# Substitutions in an antibody Fv against a Methylophaga PilZ domain protein

The target is a PilZ domain-containing protein from Methylophaga: MSQDYEEKRSFTRMRVETTVRFSVNRNSDITYEGLSRDLSATGLLMQADYAPPLGAELHLEMHTDNERLPPFVADGEVLRVEADPAESGKYLISVALNSTQ

The starting Fv, numbered sequentially along each chain: VH: EVQLQESGPSLVKPSQTLSLTCSVTGDISNSPFWSWIRKFPGNKLEYMGYILNDGDAFYHPSLKSRISITRDTSKNQYYLQLNSVTTEDTATYYCARLNSPYWGQGTSVTVSS VL: DIVLTQSPATLSVTPGDSVSLSCRASQSVDGSLHWYQQKSHESPRLLIKYVSTLESGIPSRFSGSGSGTDFTLSINSVETEDFGMYFCQQSTPSPITFGGGTKLEIK

Computed backbone of the complex, before any changes:
Amino acid sequence: MSQDYEEKRSFTRMRVETTVRFSVNRNSDITYEGLSRDLSATGLLMQADYAPPLGAELHLEMHTDNERLPPFVADGEVLRVEADPAESGKYLISVALNSTQ
Amino acid sequence: EVQLQESGPSLVKPSQTLSLTCSVTGDISNSPFWSWIRKFPGNKLEYMGYILNDGDAFYHPSLKSRISITRDTSKNQYYLQLNSVTTEDTATYYCARLNSPYWGQGTSVTVSS
Amino acid sequence: DIVLTQSPATLSVTPGDSVSLSCRASQSVDGSLHWYQQKSHESPRLLIKYVSTLESGIPSRFSGSGSGTDFTLSINSVETEDFGMYFCQQSTPSPITFGGGTKLEIK
Repeated sequence: MSQDYEEKRSFTRMRVETTVRFSVNRNSDITYEGLSRDLSATGLLMQADYAPPLGAELHLEMHTDNERLPPFVADGEVLRVEADPAESGKYLISVALNSTQ
Repeated sequence: EVQLQESGPSLVKPSQTLSLTCSVTGDISNSPFWSWIRKFPGNKLEYMGYILNDGDAFYHPSLKSRISITRDTSKNQYYLQLNSVTTEDTATYYCARLNSPYWGQGTSVTVSS
Repeated sequence: DIVLTQSPATLSVTPGDSVSLSCRASQSVDGSLHWYQQKSHESPRLLIKYVSTLESGIPSRFSGSGSGTDFTLSINSVETEDFGMYFCQQSTPSPITFGGGTKLEIK
């Protein structure tokens, strides 16, 4: 199978950054927030105040302002975390999205 | 059922390049974070670096000038090159997946004239 | 680099004793702290991931606790197979480091 799922229709690149809510290593008692920077079928780049551990398992939901649309839901693994050079106290987080279908 | 196996020379001369191969089979062979770790005489461990599935590699800063980690995804093999070795590079070398139970058995490498 | 300092360097005990091994980080590792056991001539064995999550197949006499910079591996009623080296490891975003280890040996 090809990796042509890298951009699903719900992954259309919006000019407005979308809120990402996520939990780490299946600890659903704690939810963090980030802002998407780049989203494809296979990967997410987001910005957040929290730096998750490398290799951590994330459960993610992306919500739009339109409450009638279901959230995009995915699981993924943290590949990369870097301090955001443009904003002190922020991190850029690369996540490999699982094909959870 | 996941298996990792290191292979390569057990003896390397100073100033040469150490080259090791990690072969991965089983259910997670396509997972990211394939790493190289070494254990020195005296039971000290060093996390040398790792490679992601997109080919990006990350190295311990003390090794960055002479280390290379690469992969061949068609063979599920991951490679370590360590240039300009000295006797201080004598160690047991392991391949492993980050933060997981999946480790190779290790391969002992001696750097000696 | 985040330095992980393990203490004591050597711990001599009799089977049946309960023990605690310390790992202190030079800065917060935010829950990305893991524990490994390594016996002579074996590869490291993951015991505990993310501070307190016991890896599948590891006996329940092992437990982990801590937060911030101070972490503990506890072994309730040490068994003869538990003797060996113990390492903590952190996986914050850069670089990944190990502690110097604690040797658990028979008294």

All structures and outcomes here are computed predictions, untested by experiment.

## 1. Light S91Y

Problem: If I introduce light S91Y, does predicted binding go down?

Solution: Yes, it drops sharply. Light Ser91 in CDR-L3 only grazes target Leu54, and with tyrosine there the Fv has no reliable placement. The bulky ring may simply lack room.

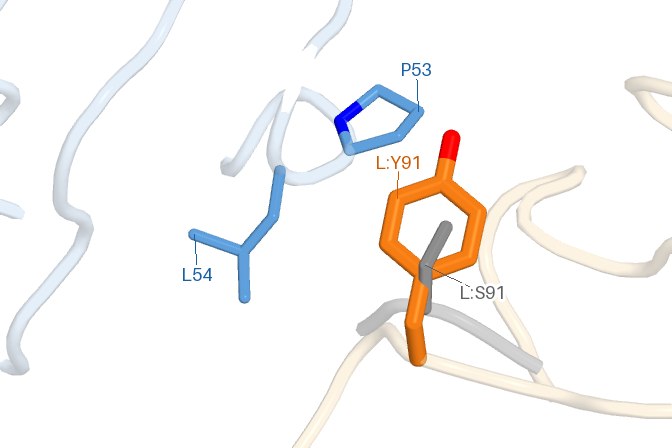
Light S91Y overlaid on the earlier pose near target Pro53 and Leu54, with the old side chain gray, the new one orange and target residues blue. Here and below, any dashes link polar atoms that lie close in one sampled model; the text follows the consensus of the predictions, so the two can differ.

## 2. Light Y50V

Problem: With light Y50V, is modelled binding tightened or loosened?

Solution: Loosened, and by a lot. Light Tyr50 in CDR-L2 rests against target Asn25 and Pro53, while the valine variant yields no trustworthy complex. A short, branched side chain probably cannot cover those loop residues as a flat ring does.

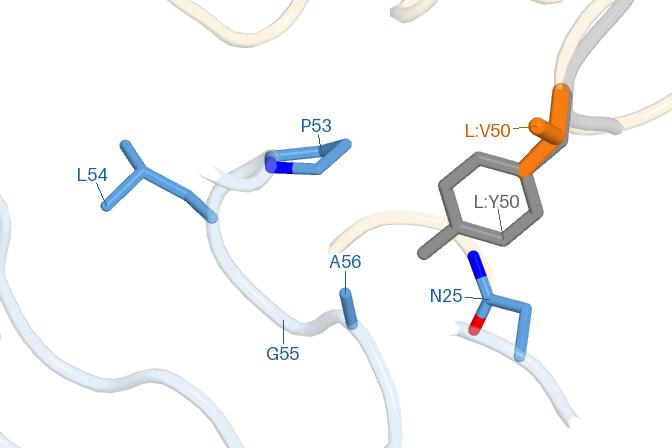
Light Y50V overlaid on the earlier pose, with target Asn25, Pro53 and Ala56.

## 3. Heavy F33W

Problem: Does heavy F33W strengthen the predicted hold on the target?

Solution: No, it gets weaker. Heavy Phe33 in CDR-H1 lies across target Leu54, Gly55, Glu77, Val78 and Leu79. Tryptophan keeps all but Glu77, suggesting that the larger ring fits this patch less neatly.

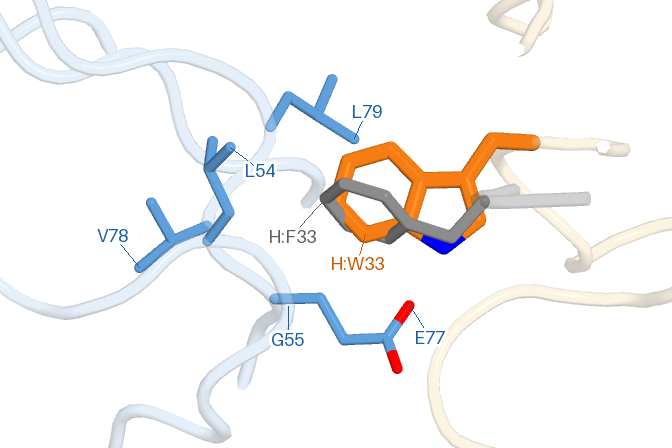
Heavy F33W with target Leu54, Gly55, Glu77, Val78 and Leu79.

## 4. Heavy P32N and light T92R

Problem: Is the variant with heavy P32N and light T92R a stronger predicted binder than the template, the best design so far?

Solution: Yes, stronger. Heavy Pro32 in CDR-H1 packs against target Leu79. Asparagine keeps that contact and adds a hydrogen bond to target Glu77, which proline cannot donate, though heavy Phe33 loses target Val78. In CDR-L3, light Thr92 skims target Leu54, and arginine skims target Tyr91 instead. The new bond may help, but neither substitution is tested alone. Both enter the template.

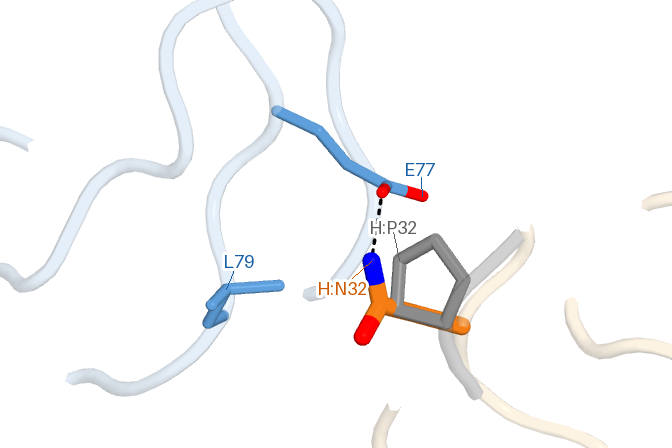
Heavy P32N with target Glu77 and Leu79.

## 5. Light Y50D

Problem: If I introduce light Y50D, does computed binding go down?

Solution: Yes, steeply. Light Tyr50 now covers target Ala56 as well as Asn25 and Pro53, and with aspartate no dependable binding arrangement emerges. A small, charged group is probably a poor partner for this uncharged surface.

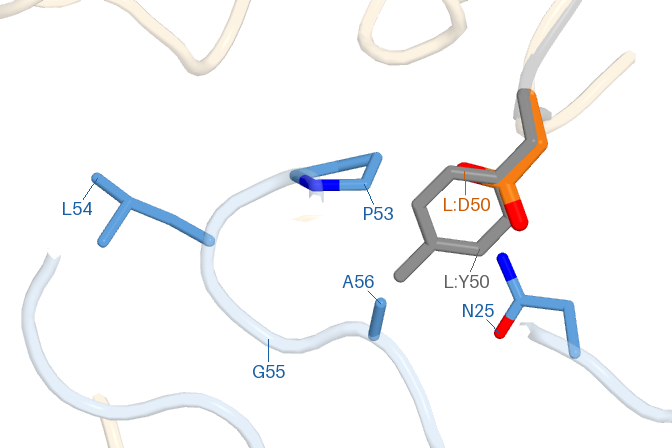
Light Y50D overlaid on the earlier pose, with target Asn25, Pro53 and Ala56.

## 6. Heavy N32T

Problem: With heavy N32T, is predicted binding tightened or loosened?

Solution: Loosened, by the look of it. Threonine still hydrogen-bonds to target Glu77, but packs against that residue in place of target Leu79. Heavy Leu52 also loses Leu79, and heavy Phe33 loses Glu77. The bond alone seems insufficient when the surrounding packing slips.

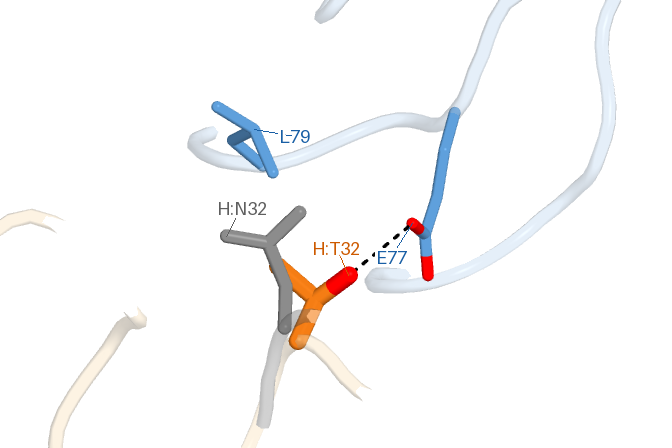
Heavy N32T with target Glu77 and Leu79.

## 7. Light Y50H

Problem: Does light Y50H strengthen the modelled grip on the target?

Solution: No, it gets much weaker. Tyrosine's packing against target Asn25, Pro53 and Ala56 gives way to an uncertain placement of the Fv. Histidine's smaller, more polar ring may be unable to span that surface in this template.

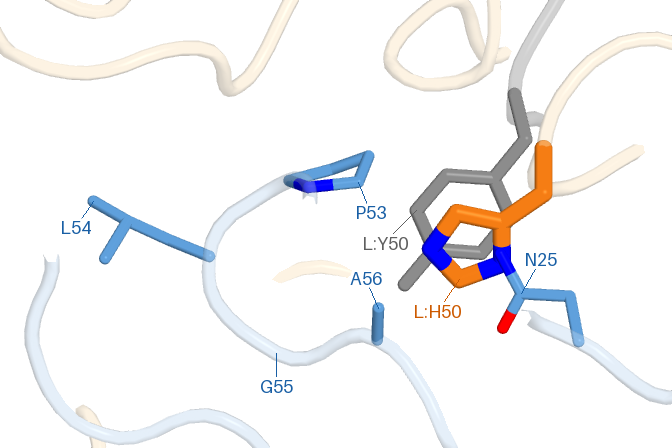
Light Y50H with target Asn25, Pro53 and Ala56.

## 8. Heavy Y50F and D54S

Problem: Is the variant with heavy Y50F and D54S a stronger predicted binder than the template?

Solution: No, far weaker, and it has no convincing position on the target. Both residues sit in CDR-H2, where heavy Tyr50 brushes target Leu54 and heavy Asp54 forms a salt bridge with target Arg80. Losing the negative charge is a plausible cause, but the missing tyrosine hydroxyl could matter too.

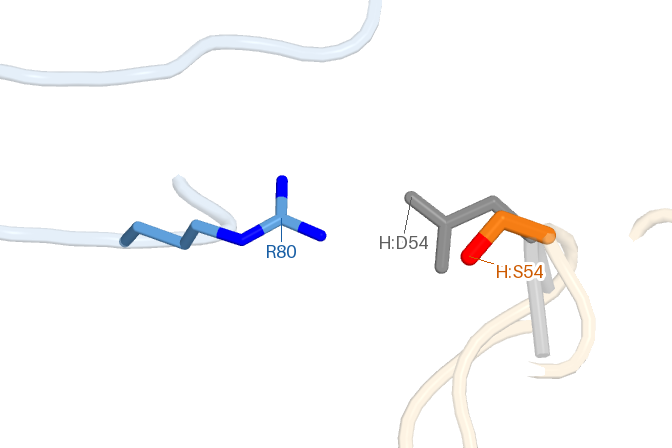
Heavy D54S overlaid on the earlier pose, with target Arg80.

## 9. Heavy Y50L

Problem: If I introduce heavy Y50L, does predicted binding go down?

Solution: Yes, it drops. Tyrosine's faint touch on target Leu54 becomes no consistent contact, and the Fv shifts. Heavy Phe58 leaves target Arg80, while heavy Leu98 and Asn99 leave Leu54. Heavy Asn30 picks up target Asn98 and Ser99, but light Lys49 approaches the equally positive target Arg26. Heavy Tyr50 may therefore support the geometry of its neighbours.

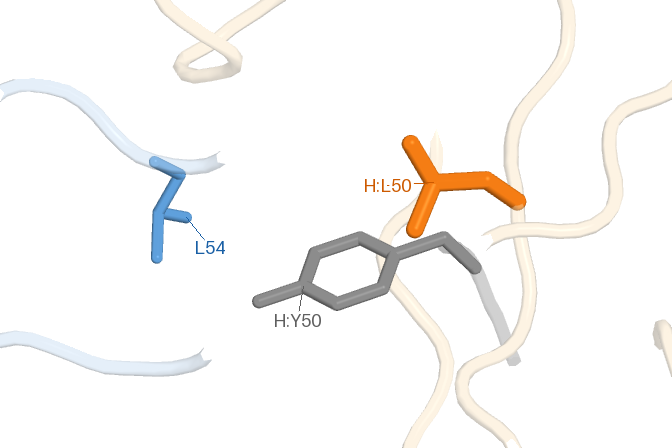
Heavy Y50L with target Leu54.

## 10. Heavy F33L

Problem: With heavy F33L, is computed binding tightened or loosened?

Solution: Loosened, it seems. Leucine keeps target Glu77 and Leu79 but loses Leu54 and Gly55. Heavy Tyr50 gains contacts with target Leu54 and the Leu79 backbone, yet the heavy Asn32 bond to Glu77 and the heavy Asp54 bridge to Arg80 disappear. With tryptophan also faring worse, phenylalanine appears to have the size and shape this patch suits.

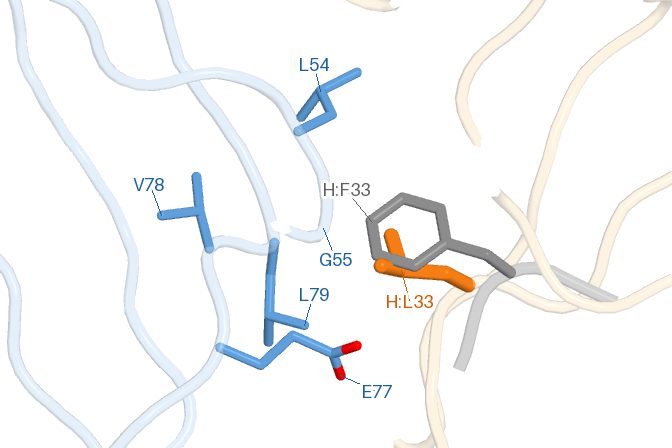
Heavy F33L with target Leu54, Gly55, Glu77 and Leu79.

## 11. Light P93E

Problem: Does light P93E strengthen the predicted hold on the target?

Solution: Yes, it does. Light Pro93 in CDR-L3 packs against target Val81, whereas glutamate only grazes target Leu54. The gains come elsewhere: light Arg92 hydrogen-bonds to the target Ala51 backbone, light Asp30 bonds to target Tyr50, and heavy Leu52 meets target Arg80. Meanwhile, heavy Leu98 and Asn99 lose target Leu54, and light Tyr50 loses target Pro53. Removing a rigid proline may let the loop settle differently. P93E joins the template.

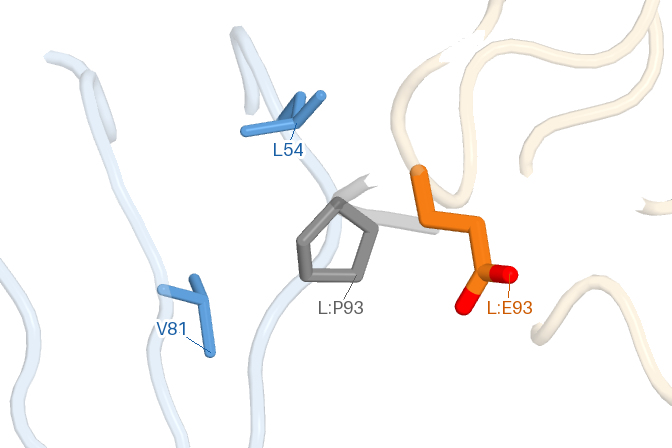
Light P93E with target Leu54 and Val81.

## 12. Light S32A

Problem: Is the light S32A variant a stronger predicted binder than the template?

Solution: Yes, stronger. At this CDR-L1 position, both serine and alanine pack against target Pro53, and light Arg92 moves its packing from Pro53 to target Ala51. A methyl group plausibly suits the nonpolar proline ring better than a hydroxyl does. S32A is carried forward.

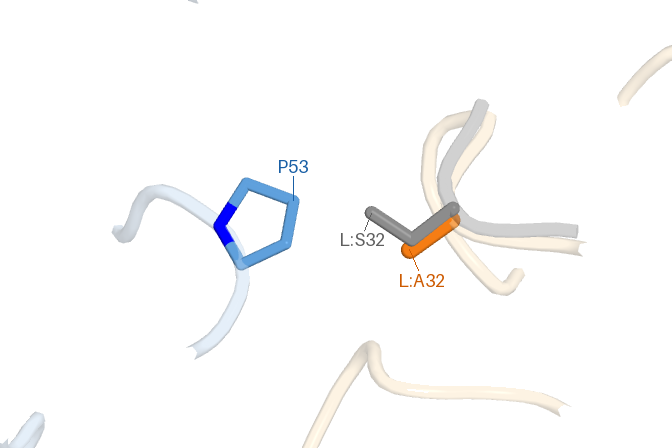
Light S32A with target Pro53.

## 13. Heavy L52I

Problem: If I introduce heavy L52I, does modelled binding go down?

Solution: No, it holds about steady. Heavy Leu52 in CDR-H2 touches target Leu79 and Arg80, while isoleucine reaches only Leu79. Heavy Asn30 gains a hydrogen bond to target Glu77, and heavy Phe33 loses target Leu54. Similar hydrophobic bulk seems to be enough, and the template keeps leucine.

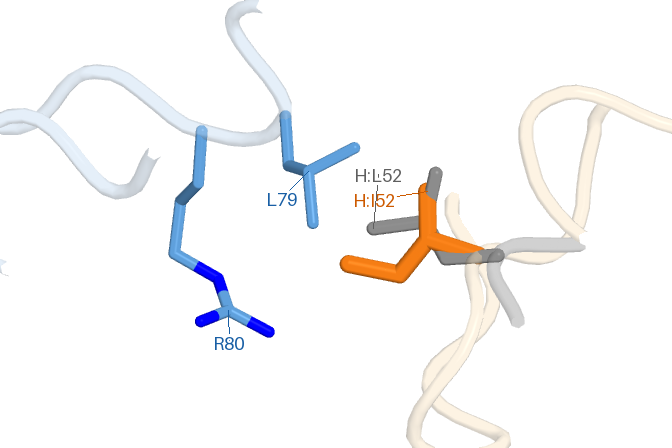
Heavy L52I with target Leu79 and Arg80.

## 14. Heavy L52Y and F58R

Problem: With heavy L52Y and F58R, is predicted binding tightened or loosened?

Solution: Loosened considerably. Heavy Tyr52 keeps leucine's contacts and adds a hydrogen bond to the target Leu79 backbone. Heavy Arg58, also in CDR-H2, packs against target Arg80 as phenylalanine did and forms a salt bridge with target Glu82, but brings two positive charges together. Heavy Phe33 and light Arg92 lose target Leu54, and light Asp30 loses target Pro53. Repulsion is a likely contributor, though crowding by the tyrosine cannot be excluded.

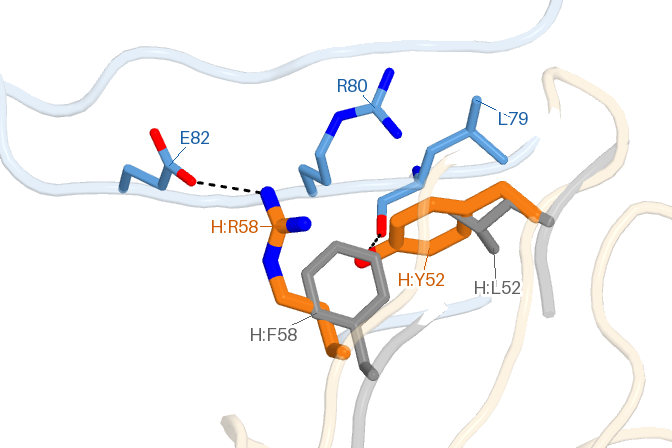
Heavy L52Y and F58R with target Leu79, Arg80 and Glu82.

## 15. Heavy L98F

Problem: Does heavy L98F strengthen the computed hold on the target?

Solution: No, it stays roughly where it was. Heavy Leu98 in CDR-H3 hardly reaches target Leu54, whereas phenylalanine packs against both Leu54 and Gly55. Heavy Asn30 also gains target Asn98 and Ser99, but heavy Phe33 loses Leu54 and light Arg92 loses its packing on target Ala51. The gains and losses appear to cancel, and leucine stays.

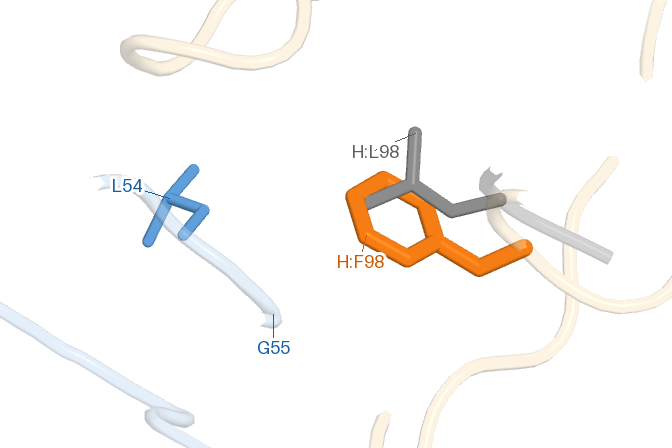
Heavy L98F with target Leu54 and Gly55.

## 16. Light Y50H

Problem: Is the light Y50H variant a stronger predicted binder than the current template?

Solution: No, about equivalent. Light Tyr50 now packs only against target Asn25, and histidine does the same. This substitution was very costly in candidate 7, before light P93E and S32A arrived. With more contacts elsewhere, the light chain probably depends less on this ring. The template retains tyrosine.

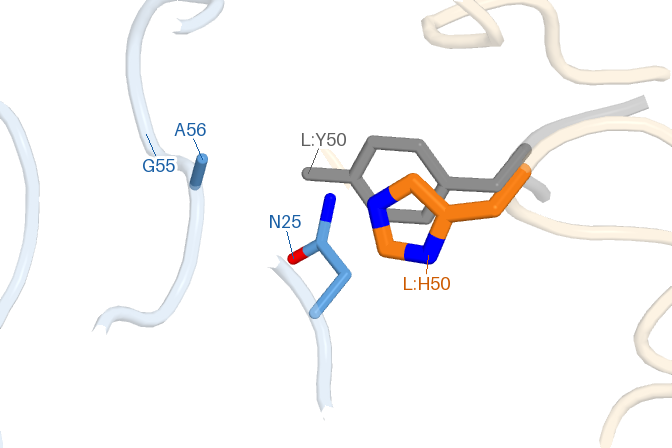
Light Y50H with target Asn25, Gly55 and Ala56.

## 17. Heavy L52T

Problem: If I introduce heavy L52T, does predicted binding go down?

Solution: Yes, it falls a long way. Threonine keeps target Leu79 but loses Arg80, as isoleucine did. This time the Fv also shifts, heavy Asp54 and Asp56 lose their salt bridges to Arg80, and light Asp30 leaves target Pro53. New contacts from heavy Tyr50 to the Leu79 backbone, and from light Glu93 and Ser94 to target Val81, do not compensate. Hydrophobic bulk at heavy 52 may keep the aspartates in position.

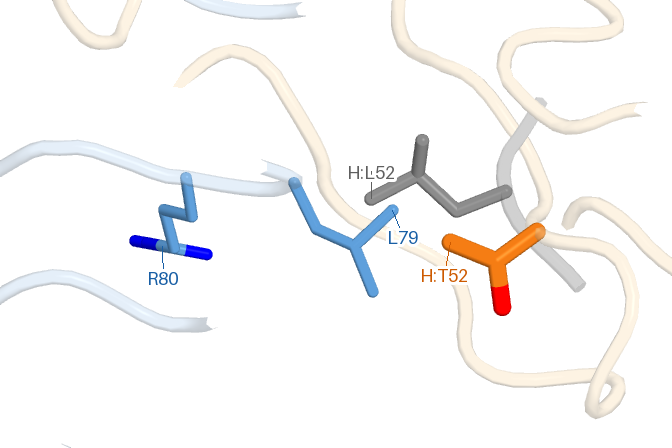
Heavy L52T with target Leu79 and Arg80.

## The resulting design

The best design is candidate 12, carrying heavy P32N and light S32A, T92R and P93E. It is predicted to bind far better than the start, with a confidently modelled interface.

Its sequence: VH: EVQLQESGPSLVKPSQTLSLTCSVTGDISNSNFWSWIRKFPGNKLEYMGYILNDGDAFYHPSLKSRISITRDTSKNQYYLQLNSVTTEDTATYYCARLNSPYWGQGTSVTVSS VL: DIVLTQSPATLSVTPGDSVSLSCRASQSVDGALHWYQQKSHESPRLLIKYVSTLESGIPSRFSGSGSGTDFTLSINSVETEDFGMYFCQQSRESPITFGGGTKLEIK

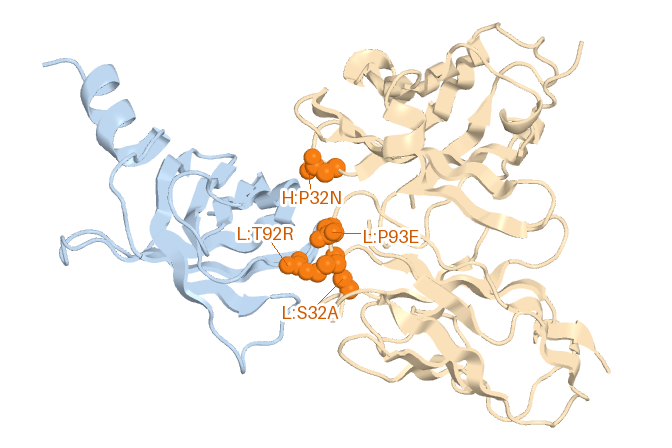
The whole final complex, with the target pale blue, the Fv pale orange and side chains that differ from the start as orange spheres.

## What this target wants

On the target strand from Glu77 to Arg80, the predictions favor hydrophobic packing flanked by complementary charges. Heavy Phe33 covers Glu77 and Leu79 along with nearby Leu54 and Gly55. Heavy Asn32 also rests on Leu79, though its bond to Glu77 is absent from the final model, and heavy 52 suits leucine or isoleucine. Heavy Arg97 pairs with Glu77, while heavy Asp54 and Asp56 pair with Arg80 and heavy Phe58 packs against it.

On the target loop from Tyr50 to Leu54, they favor small side chains and hydrogen bonds. Light Ala32 sits on Pro53, light Asp30 bonds to target Tyr50, and light Ser91 and Arg92 bond to the loop's backbone. Glutamate does better than proline at light 93, apparently indirectly. Light 50 suits a ring against target Asn25, with tyrosine the safer choice and histidine tolerated only in the later template.

The predictions disfavor tyrosine at light 91, valine or aspartate at light 50, tryptophan or leucine at heavy 33, leucine at heavy 50, and threonine at heavy 32 or 52. Removing negative charge or adding positive charge beside target Arg80 also looks risky, although both were tried only alongside another substitution.